Side-chain substitutions in a minibinder against an LprI-like domain

A phenylalanine, the only one in the target's sequence, lies in a helix at one end of the binding site. The target is a lysozyme inhibitor LprI-like N-terminal domain-containing protein from Burkholderiales, and the site combines a helical surface with a neighboring strand. None of the binders described here has been made or assayed, so all structures and binding effects are computed predictions.

Target sequence: MKSWIIAAACCTVATAWAGPTCEGLRTEFDTMACLHRIYQEAEQGLGTRYQELVSLLDADGRKRLRGGQLAWLKSRNTSCSQRKGTSTLIDPRCMAEVTTARTQWLQERIGECRGAAGCLNDRL

Starting binder, 92 residues: MWYEVSDKEMEEIKKDLKKIFKKYGYNFEDFEKFFDFDPDSIVYLAYQFDYDLSDVGLEDKDNKKKKELAKEIAKFLGKRIGDIFKKSVKNS

Predicted complex (target, then binder):
């Protein structure tokens, strides 16, 4: 174990793994790249968790989940974008944070489905 | 810092998506009217198509074809969003 790396790495690693903060970086480029990466990872997790939850649900649960997911997608679009003339601006921090939160929500529903109580369709 | 998608880029994305849907025998307009088509909504629906087509009133017995469509849409949108991100960062 390298002694200097442990001390410096603990501070650096804690900052680098603080999740979707992407704060304290040197440049706007680094901040945007960080947010884009967090967003891409959250999107991949979203798809995976959604498919996993679908596989655990009955027909009623799948219908509820799909409706909620479509509503959430529309809400994220409204919350994370705005018009500017002939363009749409998209807030990458909003995208990263909102998508990460939804992926975590799906993980929580999966944990419930696999627990003793089973899936709780009213929570979808 | 925000990334920017022009209306022209949006129309180009829709045009290319129409070609992809047609390649797999689907009518893009059936999906467009359901999803309020914009780039953010398209990105998130691509990998969910495998499980959601029945809910949007489109029935298809060929799940393999639906999965291949979803993969090609995800690949296409991933590239287009990546290109838009690079443009936005370059301009900031």
């Amino acid at each position: 174990m390298k002694s200097w790396i442990i001390a410096a790495a603990c501070c650096t690693v804690a900052t680098a793994w603080a999740g979707p903060t992407c704060e304290g970086l040197r440049t706007e480029f680094d901040t945007m790249a960080c947010l884009h990466r967090i967003y891409q990872e959250a999107e991949q997790g979203l798809g995976t968790r959604y498919q996993e939850l679908v596989s655990l649900l009955d027909a009623d649960g799948r219908k509820r989940l799909r409706g909620g997911q479509l509503a959430w997608l529309k809400s994220r679009n409204t919350s994370c974008s705005q018009r500017k003339g002939t363009s749409t601006l998209i807030d990458p921090r909003c995208m990263a944070e909102v998508t990460t939160a939804r992926t975590q929500w799906l993980q929580e529903r999966i944990g419930e489905c696999r627990g003793a109580a089973g899936c709780l369709n009213d929570r979808l | 810092m925000w990334y920017e998608v022009s209306d022209k880029e949006m129309e180009e994305i829709k045009k290319d998506l129409k070609k992809i849907f047609k390649k797999y025998g689907y009518n893009f307009e059936d999906f467009e009217k359901f999803f309020d088509f914009d780039p953010d909504s398209i990105v998130y629906l691509a990998y969910q198509f495998d499980y959601d087509l029945s809910d949007v009133g489109l029935e298809d017995k060929d799940n393999k074809k639906k999965k291949e469509l979803a993969k090609e849409i995800a690949k296409f949108l991933g590239k287009r969003i990546g290109d838009i991100f690079k443009k936005s960062v370059k301009n900031s």

In the starting model, binder Y3 and V5 form backbone hydrogen bonds with target I90 and T88, while binder F85 and V89 lie against the surface around target F29 and M32. Each variant is compared with the working design, the best up to that point. Substituted residues always belong to the binder, and their contact partners to the target.

The first variant combines D40→Q, V43→T and Y44→D. Loop residue D40 grazes N77; in the third helix, V43 has no lasting contact and Y44 rests against Y39, E43 and L73. The variant is a better predicted binder and becomes the working design. Q40 hydrogen-bonds to S81 and the backbone of N77 and reaches I90 and M95. T43 hydrogen-bonds to Y39 and E43, and D44 forms a salt bridge with R76, although it also sits near the like charge of E43. The added polar bonds plausibly explain the gain, which cannot be assigned to one substitution.

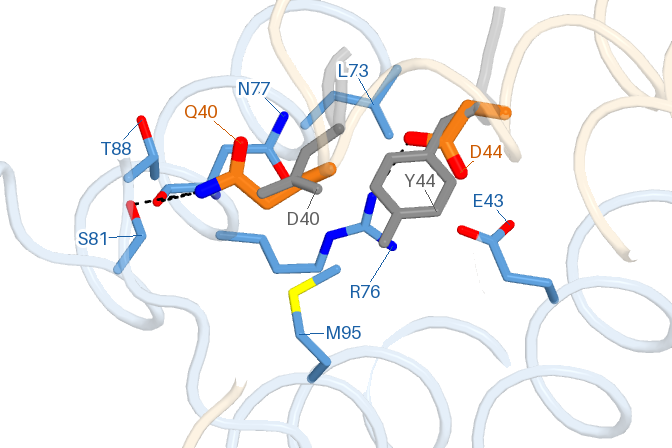
D40→Q and Y44→D among target E43, R76, N77 and S81, with old side chains gray, new ones orange and target residues blue. Throughout, dashed lines are the polar contacts of just the one model drawn; a bond that most other predictions lack is treated as absent in the text.

D7→R replaces an aspartate in the first helix that forms a salt bridge with R83 and a backbone hydrogen bond with T86. The variant is predicted to bind much more weakly and is set aside. Arginine keeps the backbone bond but loses the salt bridge, and binder Q40 releases the backbone of target N77. Putting a positive charge beside R83 is the likely cause.

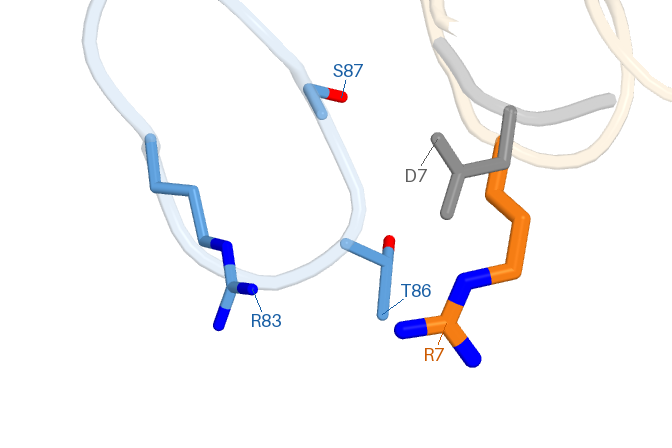
D7→R with target R83, T86 and S87.

W2→S and G78→N are introduced together. W2, in the N-terminal loop, lies over L89, I90 and D91, and G78, in the fourth helix, only brushes target Q40. The pair is favored by the calculation and enters the working design. S2 makes only light contacts, N78 hydrogen-bonds to target Q40, and binder V89 gains contact with target E28. The large indole is evidently dispensable here, and the new amide bond may help, though neither substitution is tested alone.

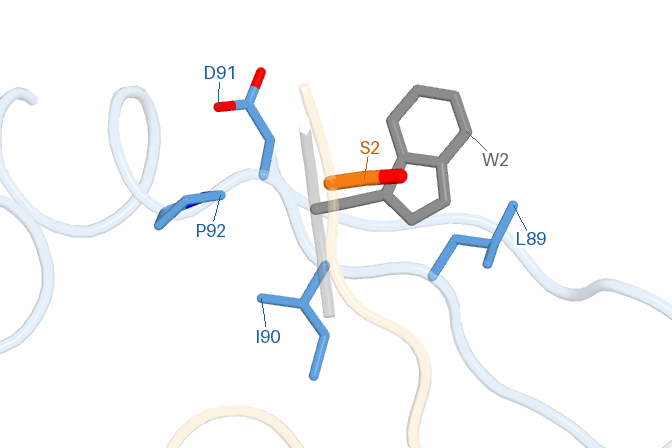
W2→S beside target L89, I90, D91 and P92.

The next variant carries V5→Y, F85→G and K86→A. V5 pairs with T88 through its backbone; in the fourth helix, F85 covers F29, M32, A33 and H36, and K86 touches F29. The result is far inferior by the score and is discarded. Y5 keeps the backbone bond and reaches I90, and A86 still meets F29, but G85 retains only a faint contact with M32 and the binder shifts. Removing the ring from this hydrophobic patch is the most plausible cause, and glycine may also destabilize the helix.

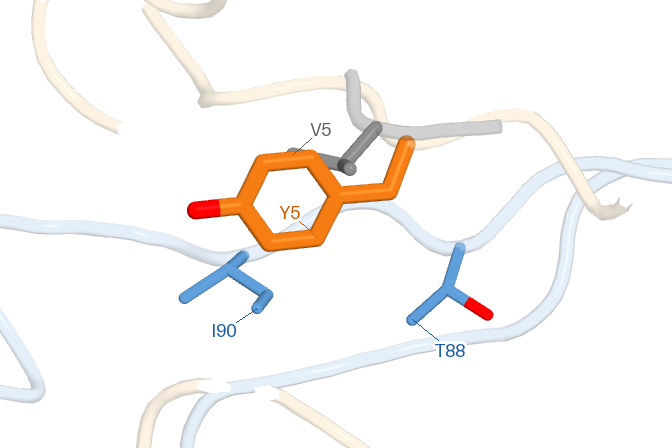
V5→Y with target T88 and I90.

E4→I and Y47→F alter the first strand and third helix. E4 forms a salt bridge with K84, hydrogen-bonds to S87 and touches L89, while Y47 lies against Q44. This variant is a much poorer predicted binder and is not kept. I4 only skims S87 and T88, and F47 moves toward L46, G47, Q69 and L73. Binder Q40 loses its bonds to target N77 and S81. The new hydrophobic contacts apparently do not compensate for the lost polar ones.

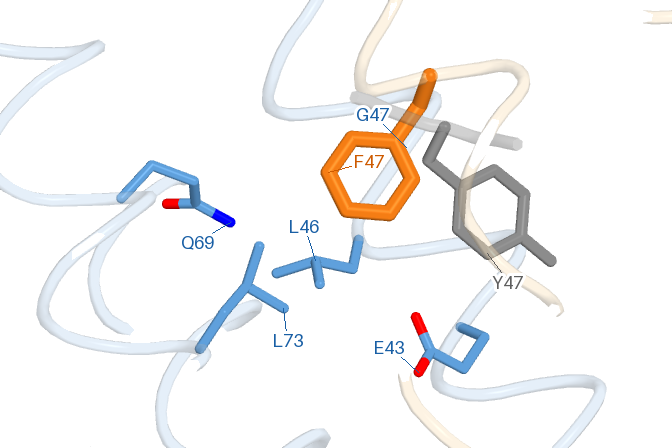
Y47→F near target L46, G47, Q69 and L73, with the old binder laid onto the new pose.

S2→G removes a side chain that lightly touches M32 and the stretch from L89 to P92. The calculation disfavors it, and serine stays. G2 makes similarly faint contacts, while binder E4 loses touch with target L89. These changes explain little, although glycine may loosen the segment entering the paired strand.

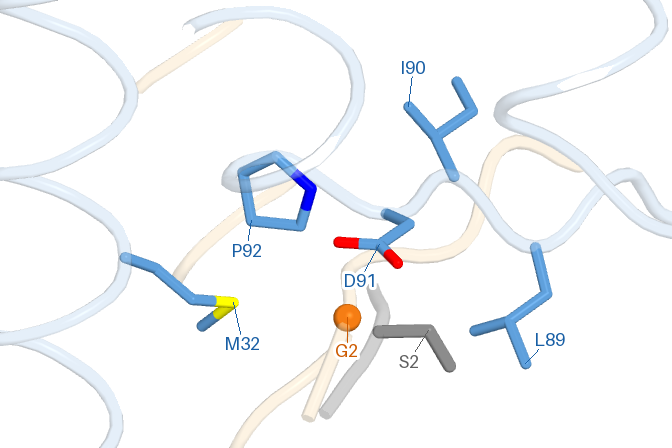
S2→G with target M32 and L89 through P92.

Y3→F is combined with D38→S and P39→A. Y3 contacts M32, I90 and P92 and bonds to the I90 backbone; in the loop before the third helix, D38 grazes N77 and P39 rests on T88. Predicted binding is much weaker, and the working design stands. F3 keeps the backbone bond, S38 remains marginal, and A39 leaves T88. The binder shifts, and its Q40 loses both hydrogen bonds. Losing proline could relax that loop, but the three effects are not separated here.

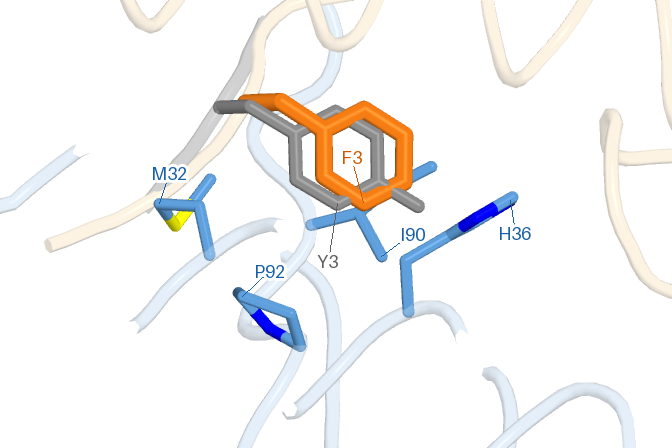
Y3→F among target M32, H36, I90 and P92.

Y3→F is then made alone, removing just the hydroxyl from the ring that contacts M32, I90 and P92. It too is far inferior by the score and is dropped. F3 retains the I90 backbone bond and touches M32, H36 and P92, but the binder again shifts, and its D44 loses a hydrogen bond to target Y39. This substitution thus suffices for a large predicted loss. The hydroxyl may help seat the ring, though it has no steady hydrogen bond in the working design to account for this.

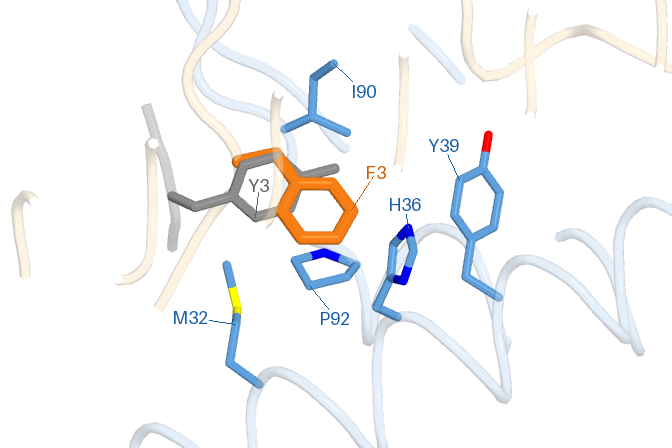
Y3→F alone, with target M32, H36, Y39, I90 and P92.

M1→W, I81→Q and G82→V change the N terminus and fourth helix. M1 lies across E28, T31, M32 and P92, I81 meets H36, and G82 just reaches F29. The calculation strongly disfavors the combination, which is abandoned. W1 trades T31 for L35, Q81 has little contact with H36, and V82 finds no stable partner. Weaker packing at H36 may contribute, as may the modest helix propensity of the β-branched valine.

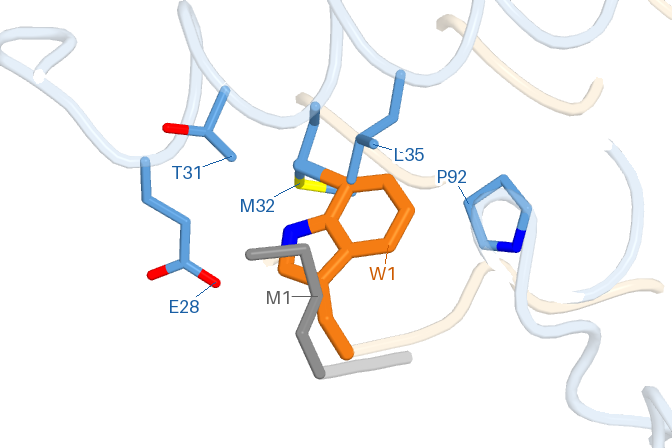
M1→W among target E28, T31, M32, L35 and P92.

Another variant joins S2→G with N78→Q and I81→A. S2 makes light contacts near the target strand, N78 hydrogen-bonds to target Q40, and I81 rests against H36. It is a far poorer predicted binder and is not retained. G2 remains peripheral, Q78 loses the hydrogen bond, A81 hardly reaches H36, and binder F85 loses target F29. The penalty exceeds that of S2→G alone, suggesting an additional cost from one or both helix substitutions.

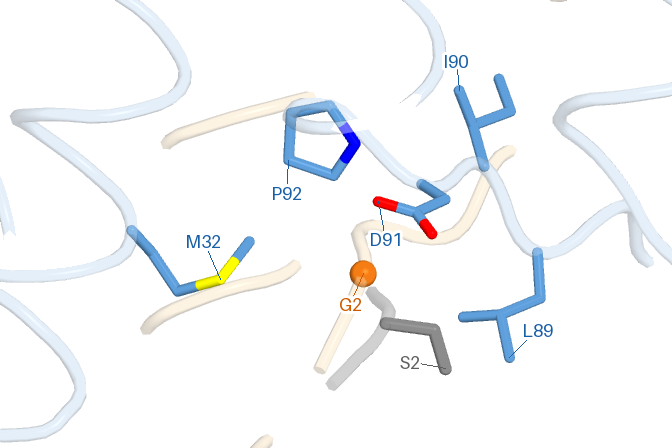
S2→G in the triple variant, beside target M32 and L89 through P92.

G82→L replaces the fourth-helix glycine that has only a glancing contact with F29. The variant is predicted to bind more tightly and becomes the working design. L82 now sits against the F29 ring, with no other notable contact changes. Leucine suits a helix and probably has the reach to cover this aromatic surface, which the shorter valine did not do in the earlier combination.

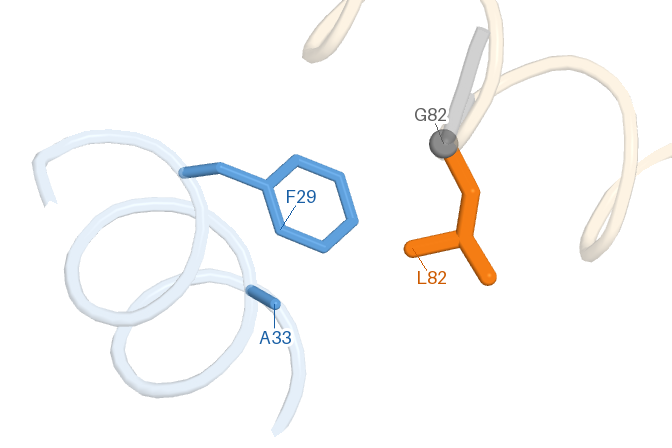
G82→L with target F29 and A33.

F37→G and S41→D fall in the loop before the third helix. F37 has no persistent target contact, and S41 brushes Y39 and R76. The variant is inferior by the score and is set aside. G37 remains out of contact and D41 hydrogen-bonds to N77, but binder Q40 loses its bond to target S81, and binder T43 its bond to target H36. The new bond may compete with the existing network, or glycine may leave the loop less well supported.

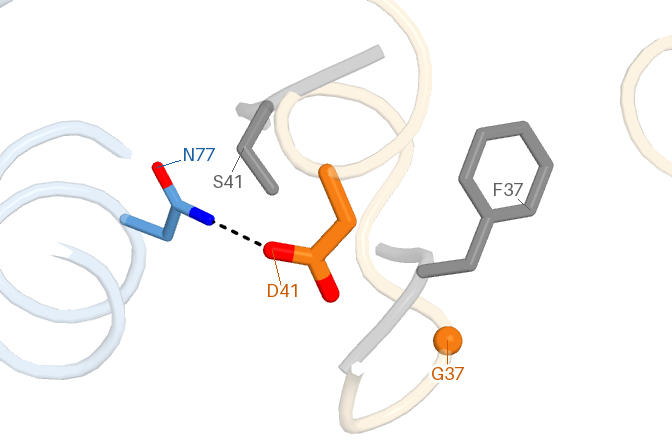
S41→D and F37→G with target N77, the old binder laid onto the new pose.

S6→T and S54→E affect a strand residue that skims T86 and S87 and a loop residue with no steady partner. Predicted binding is essentially unchanged, and neither is adopted. T6 makes the same light contacts and E54 makes none, consistent with both positions being peripheral.

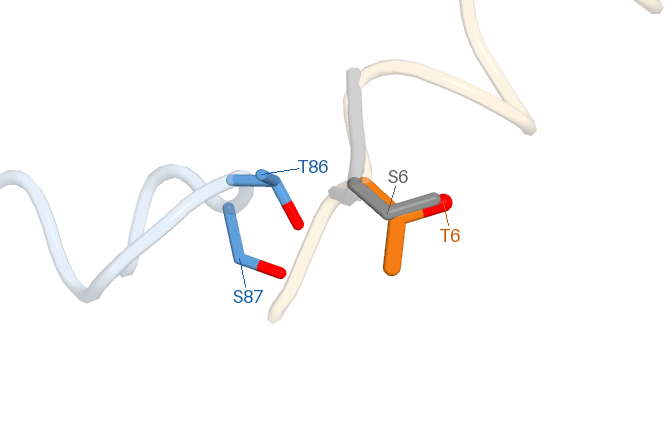
S6→T beside target T86 and S87.

F85→I replaces the ring spanning F29, M32, A33 and H36. The variant is predicted to bind more weakly, so phenylalanine remains. I85 keeps three of these partners but misses A33, and binder Q40 loses its contacts with target N77, I90 and M95. Hydrophobicity alone seems insufficient; the broad ring probably fills the patch better and helps position the rest of the binder.

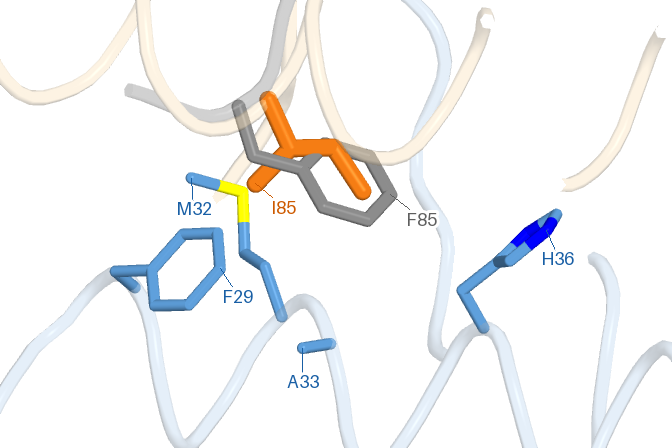
F85→I against target F29, M32, A33 and H36.

F37→G and S54→E recur alongside Y47→I. F37 and S54 lack steady contacts, whereas Y47 lies against Q44 and hydrogen-bonds to its backbone. The calculation disfavors this variant, and it is not carried forward. G37 and E54 remain out of contact, and I47 moves to E43 and L46 without the hydrogen bond. Binder T43 and N78 both lose their bonds to target Q40. Removing the tyrosine is a plausible cause, although F37→G also appears in an earlier disfavored variant.

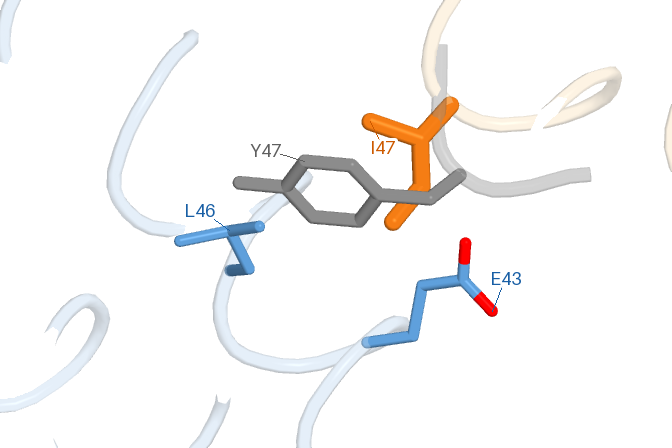
Y47→I near target E43 and L46, with the old binder laid onto the new pose.

S54→E is next paired with S92→Q. S54 has no steady partner, and the C-terminal S92 grazes E28. The variant is about equal by the score, leaving the working design as it is. E54 stays out of contact and Q92 only grazes E28, so the longer side chains appear to add nothing.

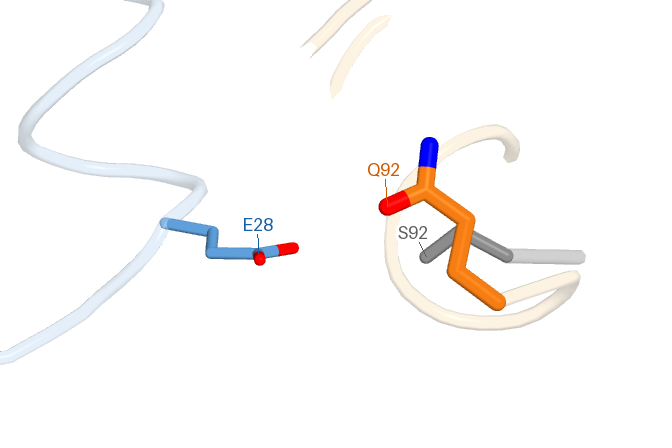
S92→Q beside target E28.

D50→N and Y51→H alter the third helix, where D50 has no lasting target contact and Y51 lies against Q51. The variant is a much poorer predicted binder and is discarded. N50 remains out of contact, while H51 touches G47 and forms a backbone hydrogen bond with Q51. Binder Q40 loses its bonds to target N77 and S81. The smaller ring may reseat the helix, but the local contacts do not clearly explain so large a loss.

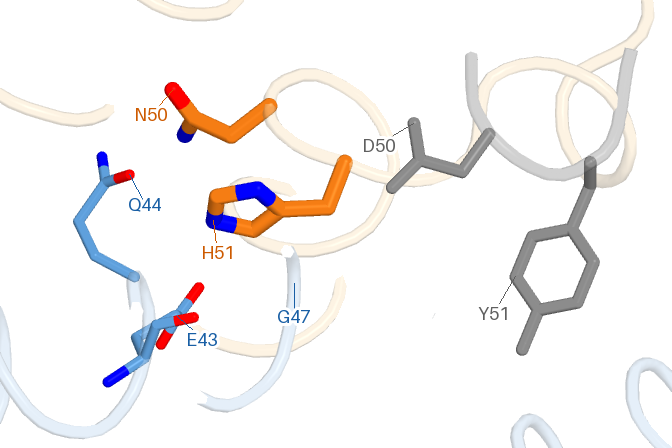
Y51→H and D50→N near target E43, Q44 and G47, with the old binder laid onto the new pose.

The best design overall is the working design reached with G82→L, which also carries W2→S, D40→Q, V43→T, Y44→D and G78→N. It is far superior to the starting binder by the score, and its interface is predicted with confidence.

Final binder: MSYEVSDKEMEEIKKDLKKIFKKYGYNFEDFEKFFDFDPQSITDLAYQFDYDLSDVGLEDKDNKKKKELAKEIAKFLNKRILDIFKKSVKNS

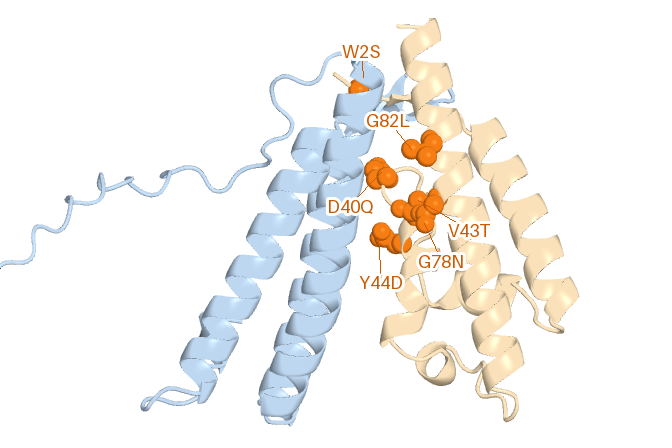
The whole final complex, with the target pale blue, the binder pale orange and side chains that differ from the start shown as orange spheres.

The predictions favor a binder that pairs a strand with target T88 and I90 and covers the helical patch at target F29, M32, A33 and H36 with hydrophobic side chains. On that patch, single substitutions favor leucine over glycine at binder position 82 and phenylalanine over isoleucine at 85; support for isoleucine at 81 comes only from combined variants. Along the target strand, they favor serine over glycine at binder position 2, tyrosine over phenylalanine at 3, and aspartate over arginine at 7, opposite target R83.

Between these regions, the predictions favor polar side chains able to reach hydrogen-bonding partners, although the evidence comes from grouped substitutions. In the final model, binder Q40 bonds to target N77 and S81, binder E4 to target S87, and binder D44 to target Y39. Binder T43 and N78 both bond to target Q40, and binder Y47 to the backbone of target Q44. Binder positions 6, 54 and 92 appear tolerant of the polar replacements tried. The calculation argues against a positive charge beside target R83, loss of hydrophobic cover over target F29 and H36, and changes that dislodge binder Q40, whose hydrogen bonds disappear in many of the poorer predicted binders.